# A two-helix binding face against peptidase M15

The target was the bacterial peptidase M15: MKRLNDFQLSKHFNLREFMCPCCGRVKIYPDLIEALELLRKYIGAKPIYITSGYRCPEHNRAIGGAPDSDHLYGYAADIVVEGMSGAALALAATAFPTLIKRIGTYDGNSEMVHIGIQDRSPLPSRWGPVWSEQERDDKNA

The starting minibinder had this sequence: MKVSKATKKVLKGLIKNIKEYLEEDELDEEEKKDLLDEAKEIFDIIVSFYKKDKALVSAYKKGKAKGIKTVEEFVKFLDEAVA

Predicted starting complex, target first:
């Protein structure tokens, strides 16, 4: 796609990795990239694959995303790391609480983790099957 | 007051890409409006990542105040910011 979004944001992440696949547009914040670089270093410098970054409203609706999804605002990335479970990756993400405010996991994908850099209280900071019932309701985490 | 060398490099990359798009494709007015909107979004992103460059932040504020409405005006604005 011939767009203006092909440039390097940091050592390991290009803006293009975070674009909406439907339109090629993108929203992103420096805190998300900093979080991803810190997380990458923390897990032994393993590549982090971005499966979803920004989603435009049309794309978000088409894939059944939440009406107020973090992805609509560029606050979040869904990520996978080859050779890591979603549980291990989600746990690793908890090491950066000043940057990673929301960590979600998915019933249908045991490897993928949602990380968000914006507190969305009263929306939960943890969700999905990896977290205990107590952890999912803990708004002060 | 001049933007930093790092800022100049990334802005020159953006300028080059916009100019190539305008020169190599015959864009109608709607396509030019779309290109302008994307260019502004990319510039917003660049500013957020290079916000320690005070000259860049100053240029950004001046650009917002101008209410730039065409991609051609936006390229001229960017050219001035990197001069």
């Amino acid at each position: 796609m011939k767009r203006l979004n092909d440039f390097q944001l940091s050592k390991h992440f290009n803006l293009r990795e975070f674009m909406c696949p439907c339109c090629g547009r993108v929203k992103i914040y420096p805190d998300l990239i900093e979080a991803l670089e810190l997380l990458r270093k923390y897990i032994g410098a393993k590549p982090i694959y971005i499966t979803s970054g920004y989603r435009c409203p049309e794309h978000n609706r088409a894939i059944g995303g939440a009406p107020d999804s973090d992805h609509l605002y560029g606050y979040a990335a869904d990520i996978v790391v080859e050779g890591m479970s979603g549980a291990a990756l989600a746990l690793a993400a908890t090491a950066f609480p000043t940057l990673i405010k929301r960590i979600g996991t998915y019933d249908g994908n045991s490897e993928m983790v949602h990380i968000g850099i914006q507190d969305r209280s009263p929306l939960p900071s943890r969700w999905g099957p990896v977290w205990s019932e107590q952890e999912r309701d803990d708004k002060n985490a | 007051m001049k933007v930093s060398k790092a800022t100049k490099k990334v802005l020159k990359g953006l300028i080059k890409n916009i100019k190539e798009y305008l020169e190599e494709d015959e864009l109608d007015e709607e396509e030019k409006k779309d290109l302008l909107d994307e260019a502004k979004e990319i510039f917003d992103i660049i500013v957020s990542f290079y916000k320690k460059d005070k000259a860049l932040v100053s240029a950004y504020k001046k650009g917002k105040a101008k209410g730039i409405k065409t991609v051609e005006e936006f390229v001229k604005f960017l050219d001035e910011a990197v001069a």

Nothing was tested at the bench, and every structure and effect on binding described here is a model's prediction.

## The surface around target Leu4 and Pro30

Mutating binder Glu38 to Val gave an improvement in predicted binding. The glutamate, in helix 2, had lain against target Arg3, Leu4 and Arg25, with a salt bridge to Arg3 and a hydrogen bond to the Leu4 backbone. Valine gave up these polar bonds, stayed against Leu4 and Arg25, and reached Met1. In helix 1, binder Asn17 gained hydrogen bonds to the backbone of target Arg3 and Asp6, while binder Tyr21 and Glu24 let go of target Lys2. A compact nonpolar side chain probably let the target's N-terminal segment settle more favorably. This design became the parent.

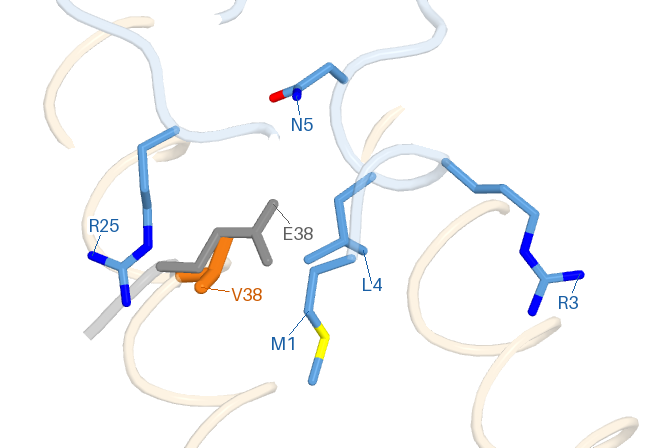
Binder Glu38 to Val near target Met1, Arg3, Leu4 and Arg25, with the old side chain gray, the new one orange and target residues blue. Only one of the repeated predictions is pictured each time, with dashes for its possible hydrogen bonds; the text goes by what most predictions agree on, which may be fewer bonds.

When Phe49 to Tyr was introduced into the parent, modelled binding was improved. The phenylalanine, late in helix 2, had touched target Leu9, Ile28, Tyr29, Pro30 and Ile33. Tyrosine kept Leu9, Pro30 and Ile33, and exchanged the others for Ser10. Elsewhere, binder Val10, Leu14 and Ile42 gained contact with target Leu9, Phe7 and Asn5, respectively. A ring with a polar tip may suit this border between nonpolar side chains and a serine. The design carrying both Val38 and Tyr49 became the parent.

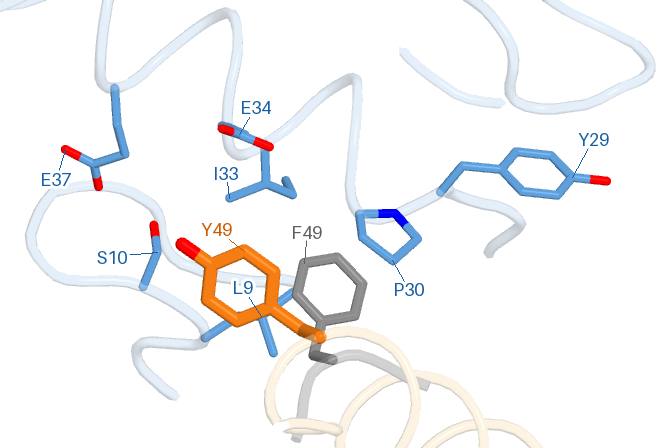
Binder Phe49 to Tyr among target Leu9, Ser10, Tyr29, Pro30 and Ile33.

## The target's N-terminal segment and the binder's periphery

The computed interaction suffered greatly with binder Tyr21 to Arg, and the parent was kept. The helix 1 tyrosine had rested against target Met1, Arg3 and Leu4, whereas arginine only grazed Met1 and Leu4. A flexible, charged chain was probably a poor substitute for the broad ring, particularly near the positive charges of target Lys2 and Arg3.

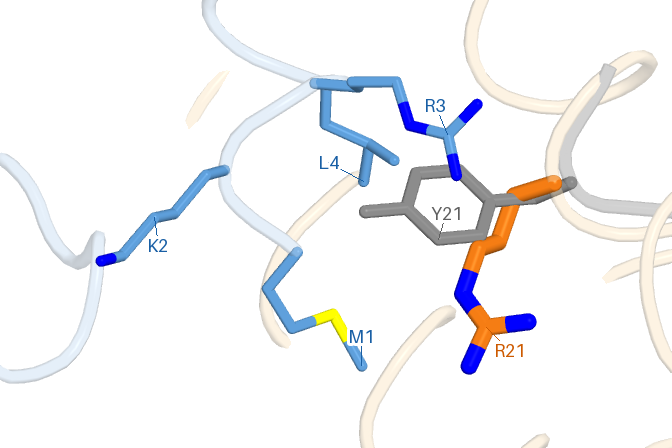
Binder Tyr21 to Arg beside target Met1, Lys2, Arg3 and Leu4.

Binder Asp37 to Glu was predicted to be an affinity-neutral change and was not carried forward. Although this helix 2 position adjoined Val38, neither acid made lasting contact with the target. Lengthening the side chain while keeping its charge apparently altered nothing that mattered.

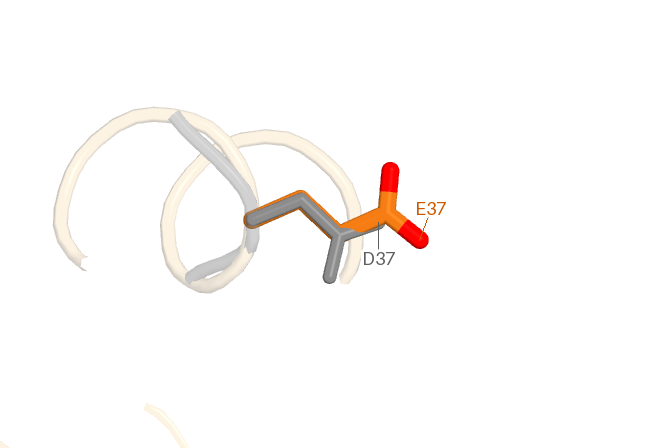
Binder Asp37 to Glu, with no target residue close enough to be drawn.

Mutating binder Asn17 to Ser brought a steep decline in predicted binding, so the parent stood. In the parent, the asparagine lay against target Arg3 and Leu4 and was hydrogen-bonded to the backbone of Arg3, Leu4 and Asp6. Serine merely brushed Arg3 and Leu4, and binder Val10 and Leu14 lost their contacts with target Leu9 and Phe7. An amide can both donate and accept hydrogen bonds along an exposed backbone, and the shorter serine presumably could not span the same groups.

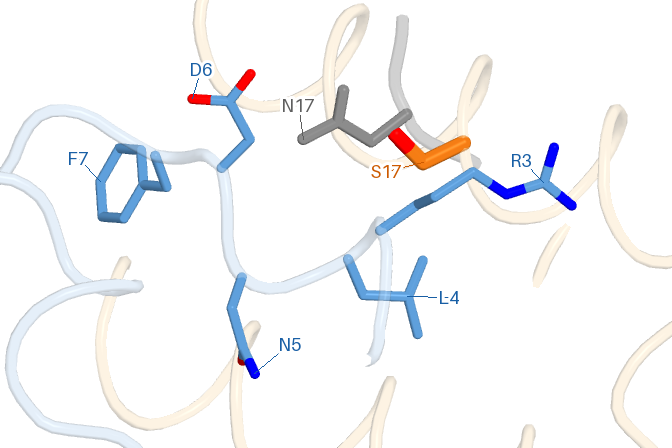
Binder Asn17 to Ser alongside the target segment from Arg3 to Phe7.

With binder Leu35 changed to Ala, modelled binding was greatly weakened, and the mutation was dropped. The helix 2 leucine had nestled against target Met1 and Leu4, which alanine's methyl group hardly reached. Binder Asn17 also lost its close fit against target Leu4. The truncation probably left a gap in the nonpolar enclosure around that residue.

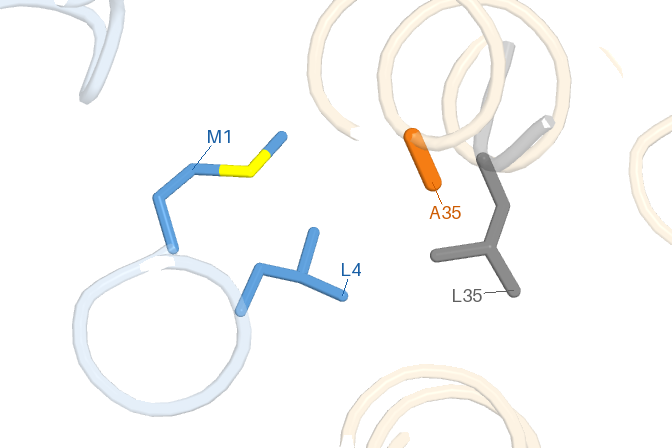
Binder Leu35 to Ala facing target Met1 and Leu4.

The predicted interaction also suffered severely with binder Leu35 to Val, again leaving the parent in place. Valine held no consistent contact with Met1, Leu4 or any other target residue, and the binder adopted a different pose. Together with the alanine result, this suggested that the position needed leucine's reach as well as its nonpolar character.

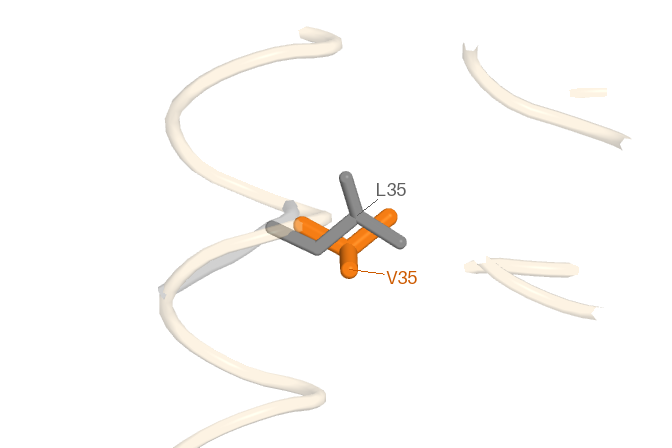
Binder Leu35 to Val, with the old binder laid onto the new pose and no target residue near enough to be drawn.

Binder Asp28 to Ser was computed to be a strongly affinity-reducing change and was set aside. Neither side chain at this loop position engaged the target, and the only contact change was a new hydrogen bond from binder Tyr21 to the target Met1 backbone. The contacts did not explain the loss. Aspartate can stabilize the start of a helix, but such a role here remained conjecture.

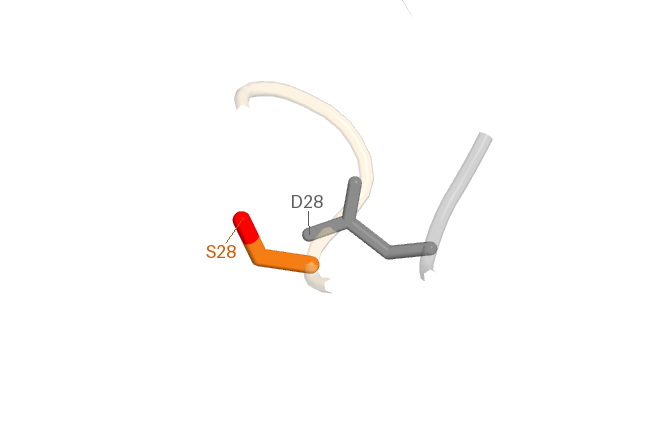
Binder Asp28 to Ser, with no target residue within drawing range.

Mutating binder Ser4 to Thr produced no real shift in predicted binding, and the parent was retained. Both small hydroxyl side chains, in the loop ahead of helix 1, stayed clear of the target. Binder Ile42 lost its contact with target Asn5, apparently at little cost.

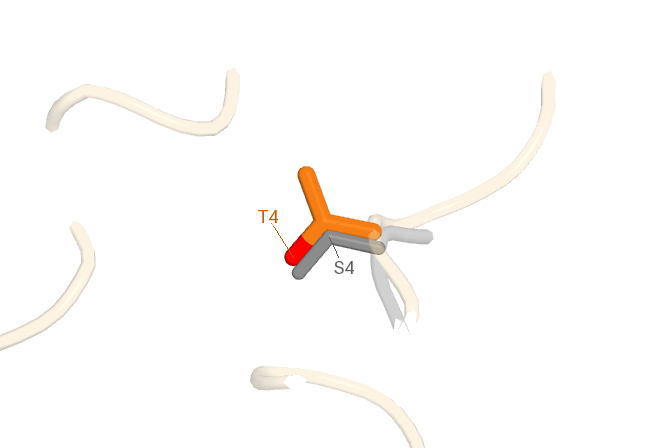
Binder Ser4 to Thr, too far from the target for any of its residues to be drawn.

## The target backbone from Arg3 to Leu9, and Arg25

When binder Asn17 to Leu was introduced into the parent, predicted binding was sharply weakened, and the design was discarded. No reliable arrangement of the complex emerged, so the new contacts could not be read. Leucine is close to asparagine in size, but its side chain cannot hydrogen-bond to the backbone of target Arg3, Leu4 or Asp6. Filling the space was apparently not enough.

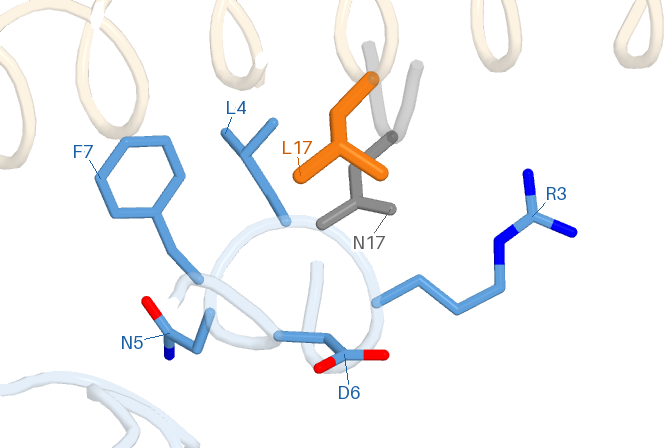
Binder Asn17 to Leu, shown with target Arg3, Leu4, Asn5, Asp6 and Phe7.

The modelled interaction suffered heavily with binder Glu41 to Ser, which was not kept. The helix 2 glutamate had formed a salt bridge with target Arg25, whereas serine made only glancing contact with target Ile28. Binder Val38 and Ile45 found additional nonpolar partners, but binder Asn17 lost its hydrogen bonds to the backbone of target Arg3 and Leu4. The charge pair may therefore have helped to align the wider interface.

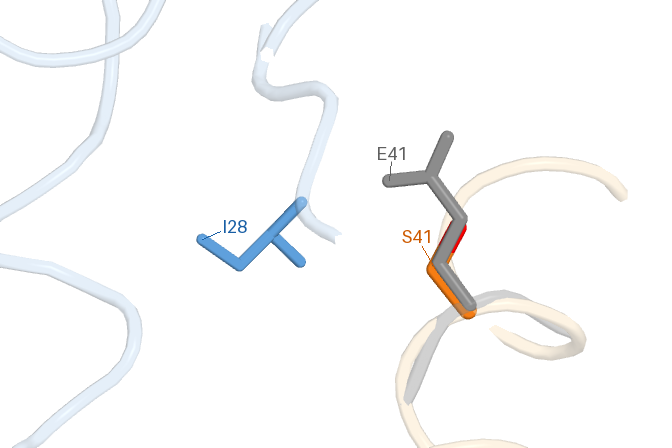
Binder Glu41 to Ser near target Ile28, with the old binder laid onto the new pose.

Binder Tyr21 to Asp was predicted to reduce affinity greatly, and the parent remained. In place of the ring's contact with target Met1, Arg3 and Leu4, aspartate scarcely met Arg3 and Leu4. The pose shifted, and binder Asn17 lost its bonds to the backbone of target Leu4 and Asp6. Since side chains of either charge had fared badly here, the likeliest common cause was the missing aromatic surface.

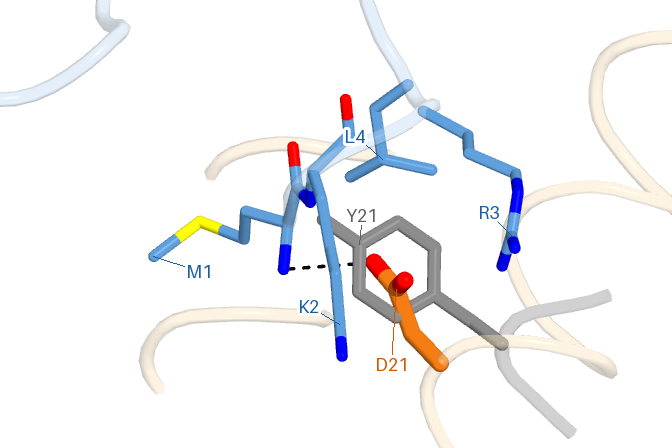
Binder Tyr21 to Asp next to the target segment from Met1 to Leu4.

Mutating binder Tyr50 to Asn led to a large decline in computed binding, and the mutation was left out. The helix 2 tyrosine had been hydrogen-bonded to the backbone of target Leu9, while asparagine made no sustained contact. New bonds from binder Tyr21 and Tyr49 to the backbone of target Met1 and Tyr29 did not compensate. Asparagine, though polar, was probably too short to stand in for the tyrosine.

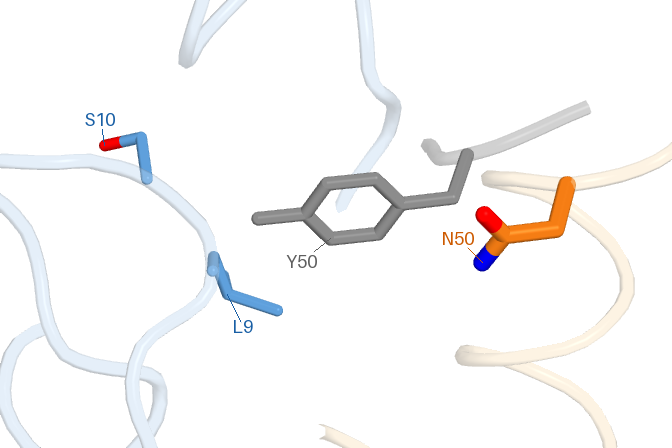
Binder Tyr50 to Asn near target Leu9 and Ser10.

With binder Val10 changed to His, predicted binding was much weaker, so the parent was unchanged. The helix 1 valine had fitted against target Phe7 and Leu9, but histidine kept only Phe7. Farther along the helix, binder Asn17 lost its hydrogen bonds to the backbone of target Leu4 and Asp6. The larger, more polar ring probably sat poorly on this nonpolar patch and disturbed the helix's placement.

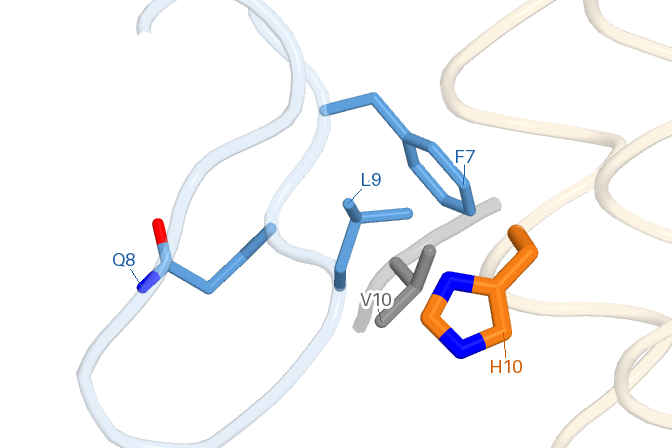
Binder Val10 to His beside target Phe7, Gln8 and Leu9.

The computed interaction suffered badly with binder Tyr50 to Leu, which was also passed over. Leucine lost the hydrogen bond to the target Leu9 backbone and established no contact of its own. As with asparagine at this position, binder Val10 and Leu14 came away from target Leu9 and Phe7. Neither polarity nor nonpolar bulk sufficed, which suggested a need for a hydroxyl held out on a long, rigid ring.

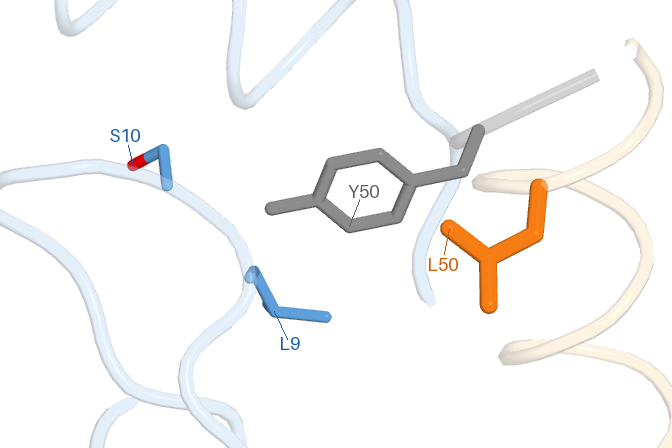
Binder Tyr50 to Leu, shown with target Leu9 and Ser10.

Binder Asn17 to Lys was modelled as a strongly affinity-reducing change and was not adopted. Lysine lay against target Leu4 and Asp6 but reproduced none of the asparagine's backbone hydrogen bonds, and a new bond between binder Tyr21 and target Arg3 did not make up the difference. Serine, leucine and lysine had all been costly, pointing to the geometry of the amide as the feature that mattered.

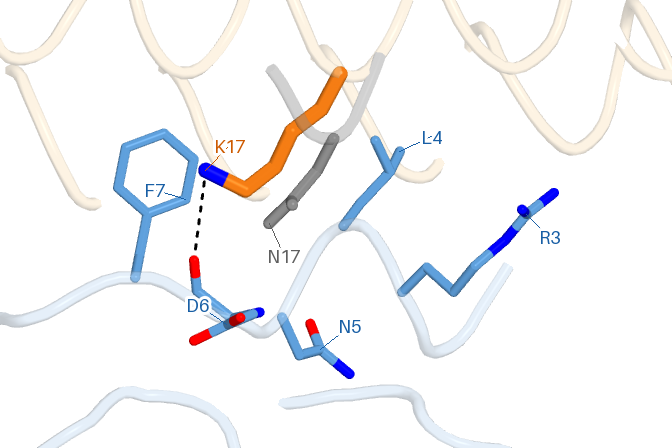
Binder Asn17 to Lys alongside target Arg3, Leu4, Asp6 and Phe7.

## What the target asked of a binder

The best design overall carried Glu38 to Val and Phe49 to Tyr. It was predicted to bind far better than the starting minibinder, through a confidently modelled interface.

Its sequence was: MKVSKATKKVLKGLIKNIKEYLEEDELDEEEKKDLLDVAKEIFDIIVSYYKKDKALVSAYKKGKAKGIKTVEEFVKFLDEAVA

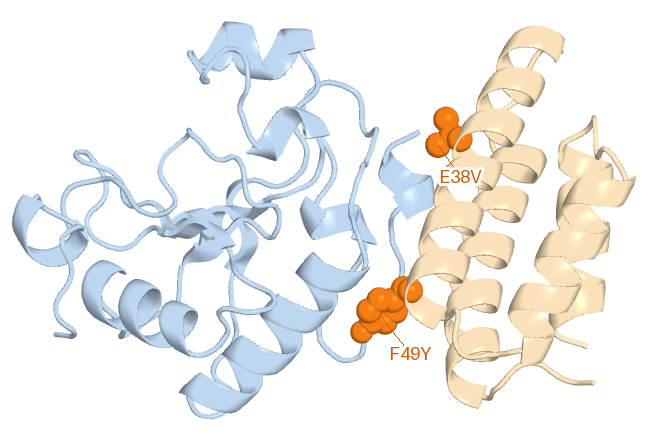
The whole final complex, with the target pale blue, the binder pale orange and the side chains that differ from the start as orange spheres.

The predictions favored a nonpolar enclosure for target Met1 and Leu4, built from the binder's aromatic Tyr21, full-length Leu35 and compact Val38. They also favored a small nonpolar residue at binder position 10 against target Phe7 and Leu9, and tyrosine over phenylalanine at position 49, beside target Ser10 and Pro30. Binder Leu14, Ile18, Ile42, Ile45 and Ile46 extended the nonpolar face, and Glu24 and Asp25 paired with target Arg3, although none of these was varied.

The favored polar anchors were binder Asn17 for the backbone of target Arg3, Leu4 and Asp6, Tyr50 for the backbone of target Leu9, and Glu41 for the charge of target Arg25. The predictions argued against replacing those anchors, shortening Leu35, putting charged residues at binder positions 21 or 38, or placing a bulky polar ring at position 10. Away from the interface, conservative mutations at binder positions 4 and 37 were tolerated, but the predicted cost of replacing Asp28 showed that a residue could matter without touching the target.